Scientist: How does a nanobody grip a surface where greasy helical side chains sit beside an acidic loop? That is the problem at this site on YgaV, a putative HTH-type transcriptional regulator from Betaproteobacteria.

The target sequence is: MSSMPQAEQLIEEPIDLDRVSRALQAMAHPLRLKILCMLGEAEEIHVQGIVNLVGSTQSNISQHLSSMREKGVLISRREANHIYYRISDRRTVDLIAMFRDVFCGFAD

The starting nanobody is: QLQLVESGGGLVQAGGSMRLSCAASGSIRDYIMGWHRQAPGKQRELVAVIFGYFTNYDDSVKGRFTISRDNTKNTVYLQMNSLKVEDTAVYYCARSRQNNPEPDYWGQGTQVTVSS

Predicted complex (target, then binder):
């Protein structure tokens, strides 16, 4: 393998700002952040468990979960009449933890 | 075979406080734990739930009840303040798996009676 100049080989693909922006927008809601923090404590949770732990209505929770799934933040799994959610990339949990550390008001 | 044993119930005057305990014979660390109650002639209802650092409460008890747990003692607590007569019920401790919509274990219950 020929040795490329260090600067050229260290140039990573540019950050896709549109993709990053869409991901941040998908998470930018207090209820969604609460759901994401909760899912970070678990591997996979049934929708009813999320409703019980987070509050609000099942309809509202389902709408937020579906939106985050459509935007790639969550993955769902169906088993008979039951739907389960988990975070698609566990590094999202680390990102949310960093936001909490920076702002300190997230857990209230 | 997990066992859940509630204690701490009894008679208390309205406006008073009471703390319920639920001792588990095994680990509760990775489970959703909850307190339910059933008043005479009514359906059992979820009162409080805890998982990790997350807690939630039925609207009728928010601000008055606090659920907590001690994973090293495998025990869940329900601190009940500013008790009302309508809080009179049998209180049950329950454990749920994260991926199961219904509890897989229930305690036998402890009676709480609030007198006016």
């Amino acid at each position: 393998m020929s040795s490329m100049p260090q600067a050229e080989q260290l140039i990573e693909e540019p950050i896709d700002l549109d993709r990053v922006s869409r991901a941040l927008q998908a998470m930018a809601h207090p209820l969604r952040l609460k759901i994401l923090c909760m899912l970070g404590e678990a591997e996979e949770i049934h929708v009813q468990g999320i409703v019980n732990l987070v509050g609000s209505t099942q309809s509202n929770i389902s709408q937020h979960l579906s939106s985050m799934r459509e935007k790639g933040v969550l993955i769902s799994r169906r088993e008979a009449n039951h739907i389960y959610y988990r975070i698609s990339d566990r590094r999202t949990v680390d990102l949310i933890a960093m936001f909490r550390d920076v702002f300190c008001g997230f857990a209230d | 075979q997990l066992q859940l044993v509630e204690s701490g119930g009894g008679l208390v005057q309205a406006g008073g406080s009471m703390r319920l305990s639920c001792a588990a014979s095994g680990s509760i660390r990775d489970y959703i734990m909850g307190w339910h109650r059933q008043a005479p002639g009514k359906q059992r209802e979820l009162v409080a739930v805890i998982f990790g650092y997350f807690t939630n409460y039925d609207d009728s008890v928010k601000g008055r009840f606090t659920i907590s747990r001690d994973n090293t003692k495998n025990t869940v607590y329900l601190q009940m303040n500013s008790l009302k007569v309508e809080d009179t019920a049998v209180y049950y401790c329950a454990r749920s798996r994260q991926n199961n919509p219904e509890p897989d274990y229930w305690g036998q219950g402890t009676q709480v009676t609030v007198s006016s």

Colleague: It has to cover the nonpolar groups while keeping the polar ones satisfied. All the structures and binding changes here are computed, not measured. Numbering is sequential along each chain, with no antibody scheme. Each step makes one mutation in the binder's parent sequence, meaning the best design so far.

Scientist: Does N99->F, in CDR3, make a tighter or a looser binder?

Colleague: Looser, by prediction, so N99 stays. It rests against target Y84 and hydrogen-bonds to it through the backbone. The phenylalanine variant cannot be placed reliably, which leaves the cause unclear.

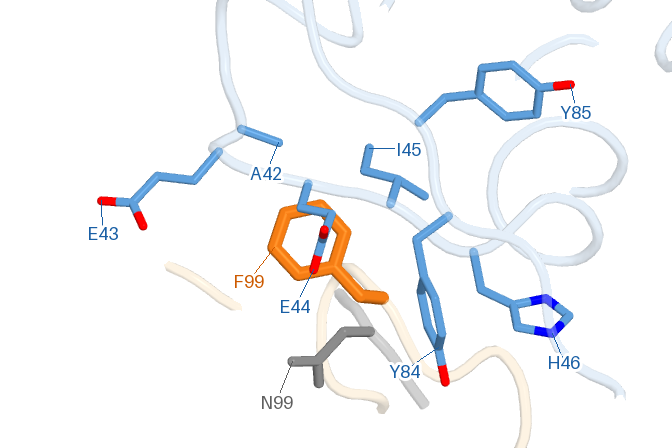
N99->F laid onto the parent's pose near target E44, H46 and Y84, with the old side chain gray, the new one orange and target residues blue. The close-ups each come from a single predicted structure, whose polar contacts are dashed; the description keeps to bonds found in a majority of the models.

Scientist: Which way does F51->E, in CDR2, shift affinity?

Colleague: Sharply downward, the model predicts. Binder F51 lies against target M38, E41, A42 and L53, while the variant has no dependable pose. A carboxylate is probably unwelcome among nonpolar groups and beside another glutamate.

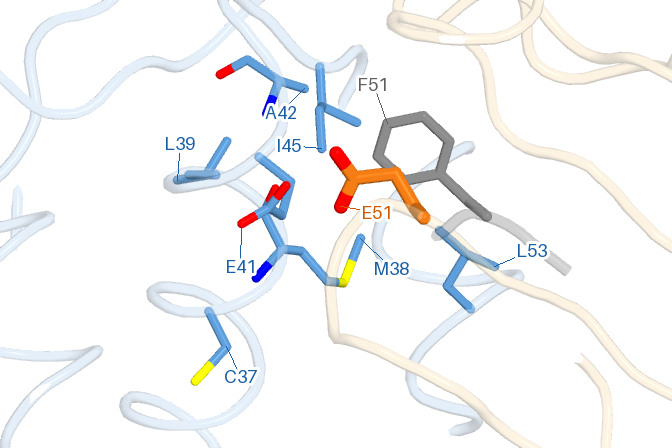
F51->E with target M38, E41, A42 and L53.

Scientist: Does Q98->P, in CDR3, count as a gain of binding?

Colleague: Yes, a large predicted gain, and it enters the parent sequence. Both residues touch target A42 and share a backbone-to-backbone hydrogen bond with target H46. Proline gives up glutamine's bond to the target E43 backbone but adds contact with target I45, while binder N99 reaches target E44. Its ring may hold CDR3 in a shape that suits this loop.

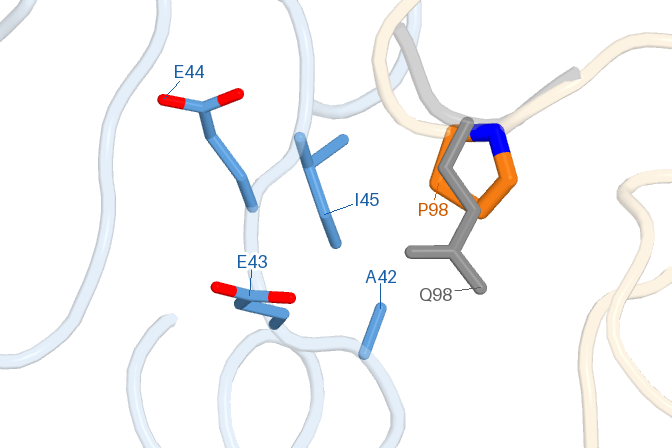
Q98->P with target A42, E43, E44 and I45.

Scientist: What effect does N100->S have?

Colleague: Predicted affinity increases, and serine is carried forward. Either residue at this CDR3 position only grazes target H46 and Y84, so the contacts don't explain the gain.

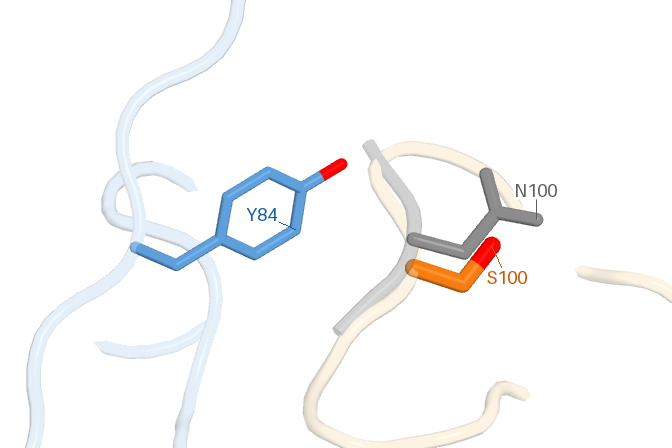
N100->S beside target Y84.

Scientist: Is N99->Y tighter or looser than the parent sequence?

Colleague: Much looser in the model. Asparagine contacts target E44, whereas tyrosine leans on target Y84, and binder P98 loses target I45. Since phenylalanine also fares poorly, a bulky ring may disturb how this loop sits.

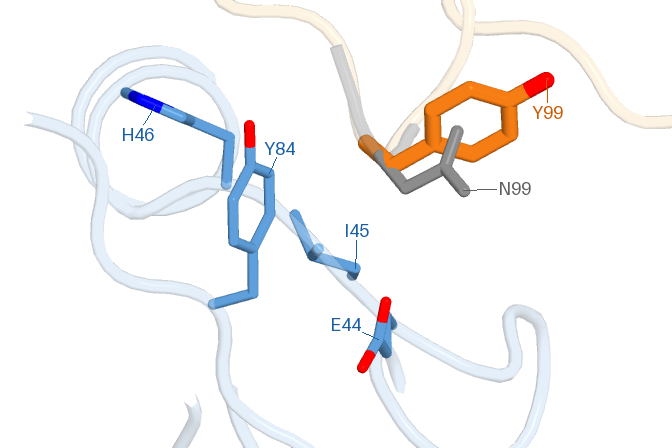
N99->Y with target E44, I45, H46 and Y84.

Scientist: Where does T55->N, in CDR2, move affinity?

Colleague: It is expected to stay about level, so threonine remains. Both residues merely brush target L53, and an added contact between binder V49 and target N52 brings no evident benefit.

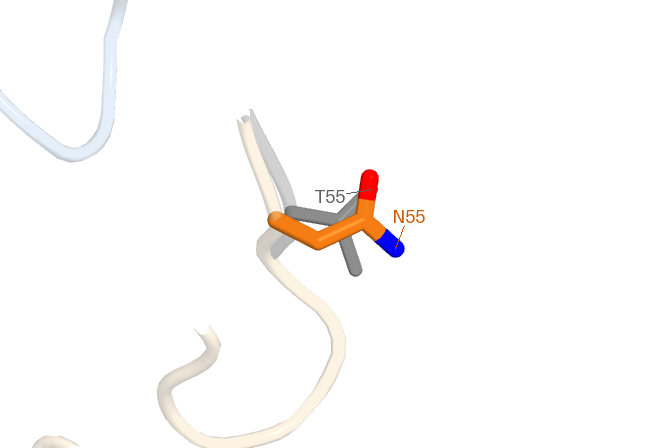
T55->N, with no target residue near enough to draw.

Scientist: Does D30->Y, in CDR1, gain binding?

Colleague: No, it is predicted to lose binding. Neither residue keeps a consistent contact with the target, so the interface offers no explanation.

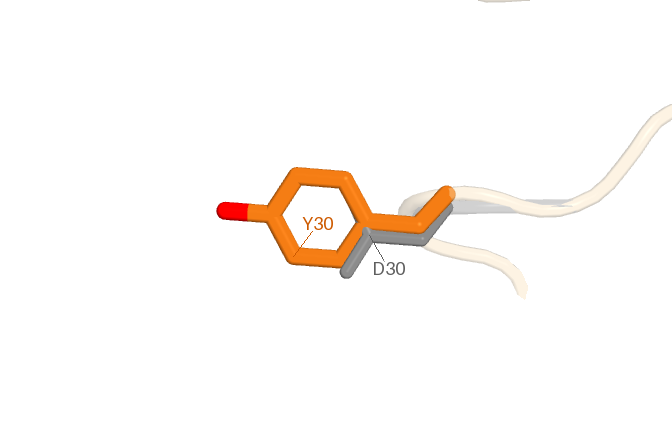
D30->Y, with no target residue within drawing range.

Scientist: How does Y53->N affect affinity?

Colleague: There is no discernible computed effect, and tyrosine stays. Neither residue engages the target steadily from this CDR2 position here, which may explain the tolerance. Binder V49 again picks up target N52.

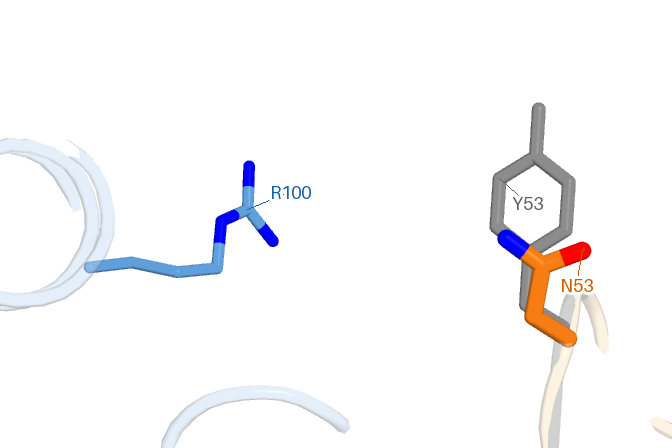
Y53->N near target R100.

Scientist: Is F54->L, also in CDR2, tighter or looser?

Colleague: Looser, as modelled. Phenylalanine covers K34, C37 and M38 on a target helix, and leucine keeps these and adds target L53. Binder Y53 gains target R100 and binder T55 makes a backbone hydrogen bond to target K34, but binder I32 loses target L53. The additions may not make up for a broad, flat ring.

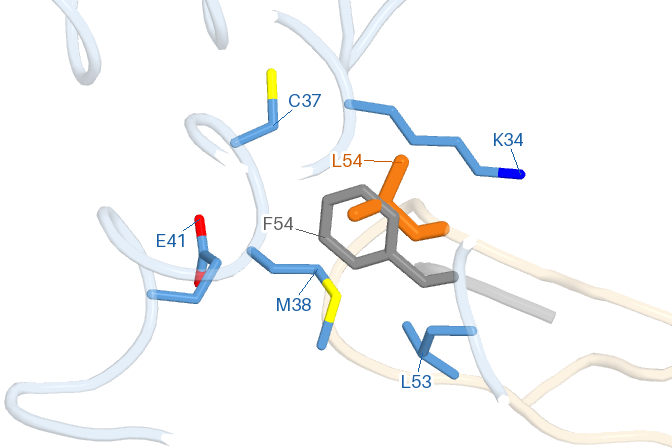
F54->L with target K34, C37, M38 and L53.

Scientist: In which direction does F51->L take affinity?

Colleague: Neither, to judge by the prediction, so F51 remains. Leucine retains target L53 while letting go of M38, E41 and A42. Set beside the glutamate result, this suggests that nonpolar character matters more here than aromaticity.

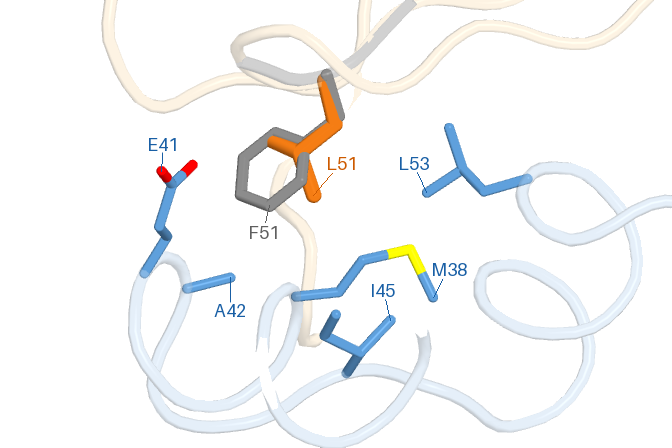
F51->L with target M38, E41, A42 and L53.

Scientist: Should V49->F, in CDR2, be considered a gain of binding?

Colleague: No, the predicted loss is large. Both residues touch target L53, but with phenylalanine the binder shifts. Its framework L46 leaves target N52, and its N56 loses both target L53 and a hydrogen bond to the target N52 backbone. New contacts from binder Y53 to target R100, and from binder N99 to target E44 and I45, don't compensate. The ring seems too large.

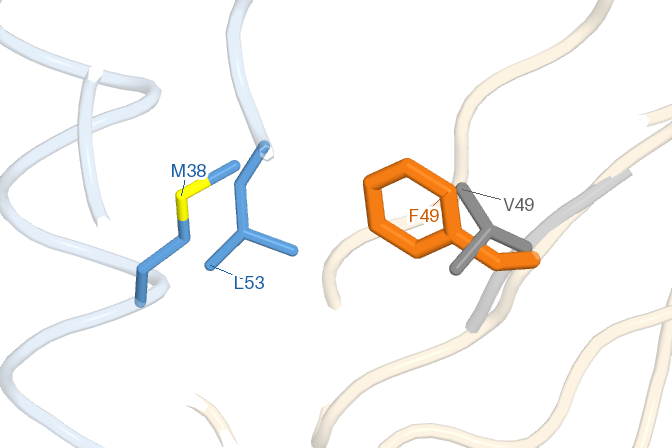
V49->F near target M38 and L53, with the old binder laid onto the new pose.

Scientist: What does F54->I do?

Colleague: Computed affinity decreases steeply. Isoleucine still meets target K34, C37 and M38, and binder F51 adds target I45, so lost contacts aren't the explanation. Both aliphatic replacements fall short of the ring, and branching near the backbone may make isoleucine the poorer fit.

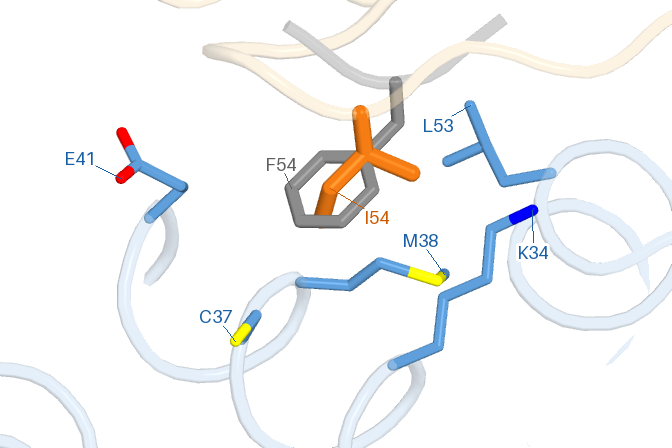
F54->I with target K34, C37 and M38.

Scientist: Does N56->V, in CDR2, tighten or loosen binding?

Colleague: It is predicted to loosen it greatly. Asparagine lies against target L53 and hydrogen-bonds to the target N52 backbone. Valine's side chain cannot make that bond, a plausible cause, though the variant has no trustworthy pose to inspect.

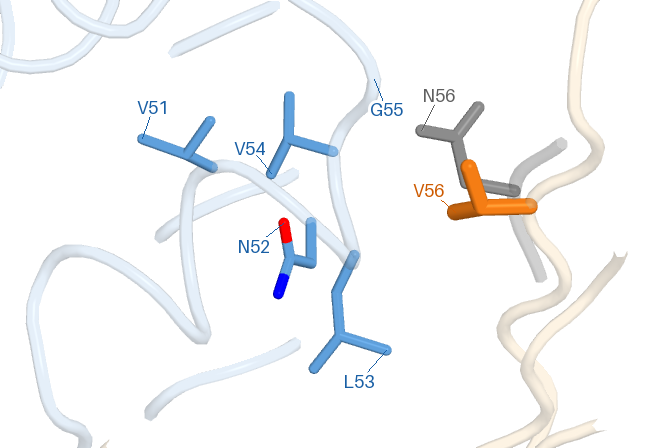
N56->V with target N52, L53 and G55.

Scientist: Which way does affinity go with G52->K?

Colleague: Upward in the prediction, and this mutation joins the parent sequence. Glycine has no lasting target contact, while lysine reaches from CDR2 to target E41. Opposite charges probably help, although no salt bridge appears in this step.

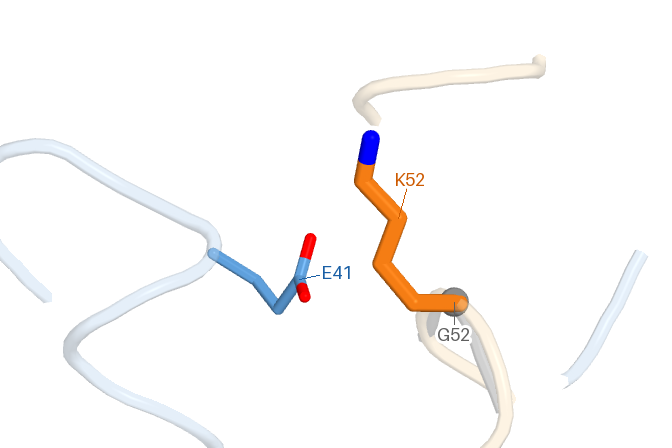
G52->K beside target E41.

Scientist: Is V49->H a gain-of-binding variant?

Colleague: No, modelled binding falls heavily. Histidine trades valine's contact with target L53 for a hydrogen bond to the target N52 backbone, and the pose moves. Binder K52 forms a salt bridge with target E41, and binder N99 engages target E44 and I45. However, binder L46, F51 and N56 lose their contacts with target N52, E41 and L53, respectively. Again, a ring here appears to unseat its neighbours.

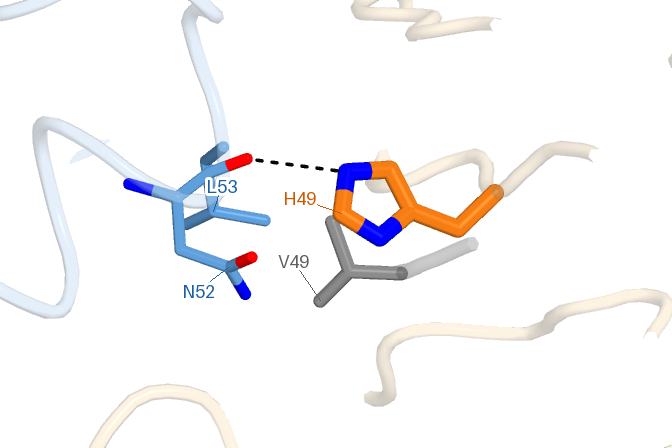
V49->H with target N52 and L53.

Scientist: How would you evaluate P98->R?

Colleague: Predicted affinity decreases greatly. Arginine keeps target A42 and the backbone bond with target H46, and adds a bond to the A42 backbone, but loses target I45. Binder Y53 gains hydrogen bonds to target E41 and R100, while binder K52 and N99 part from target E41 and E44. Like glutamine, arginine is flexible, so proline's compact rigidity may be what counts.

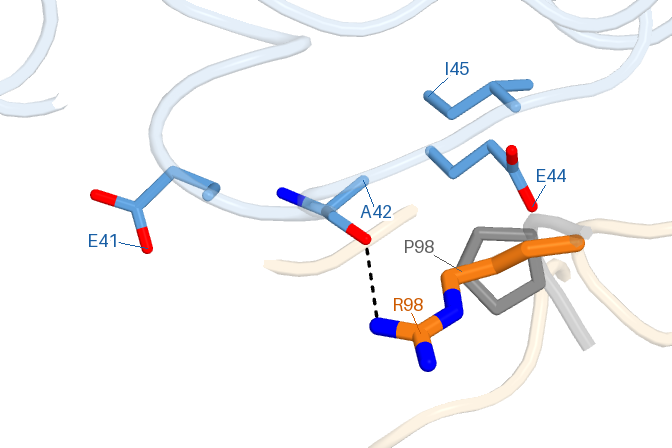
P98->R with target E41, A42, E44 and I45.

Scientist: Is I50->L, in CDR2, tighter or looser?

Colleague: Neither. Its computed affinity roughly matches that of the parent sequence, which is retained. Both isomers only skim target L53, and a new hydrogen bond from binder Y53 to target R100 makes no clear difference.

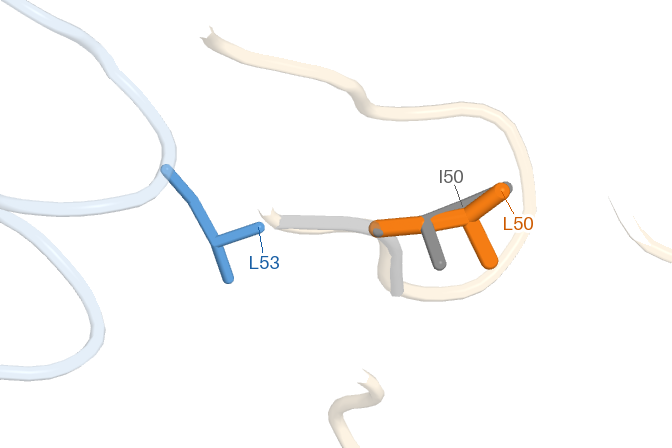
I50->L near target L53.

Scientist: Which design ranks highest overall?

Colleague: The one combining Q98->P, N100->S and G52->K, which is predicted to bind far better than the start and has a confidently modelled interface.

Its sequence is: QLQLVESGGGLVQAGGSMRLSCAASGSIRDYIMGWHRQAPGKQRELVAVIFKYFTNYDDSVKGRFTISRDNTKNTVYLQMNSLKVEDTAVYYCARSRPNSPEPDYWGQGTQVTVSS

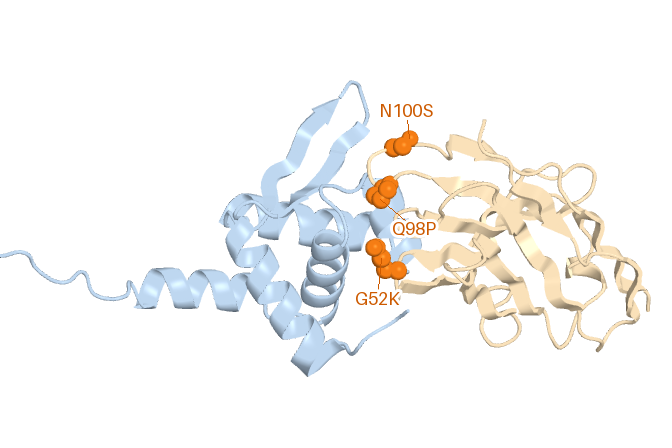
The whole final complex, with the target pale blue, the binder pale orange, and the side chains from G52->K, Q98->P and N100->S as orange spheres.

Scientist: So what does this target want from a binder?

Colleague: Against the target's helices, the predictions favor nonpolar side chains of particular shapes. The binder does best with a small valine at 49 on target L53, phenylalanine or leucine at 51, and an aromatic ring at 54 over target K34, C37 and M38. Around that patch, they favor asparagine at binder position 56 to bond with the target N52 backbone, and lysine at binder position 52 beside target E41.

Along the target's loop, they favor binder P98 against target A42 and I45, with its backbone bond to target H46, followed by binder N99 near target E44 and Y84. Binder S100 and D30 are preferred for reasons the contacts don't reveal. Binder I32, L46 and P101 also touch the target but are untested, while binder positions 50, 53 and 55 tolerate the replacements tried.

The predictions argue against aromatic rings at binder positions 49 and 99, an acid at 51, leucine or isoleucine at 54, valine at 56, and long, flexible residues at 98. They also favor preserving the fit on both helices and loop over adding hydrogen bonds or a salt bridge at its expense.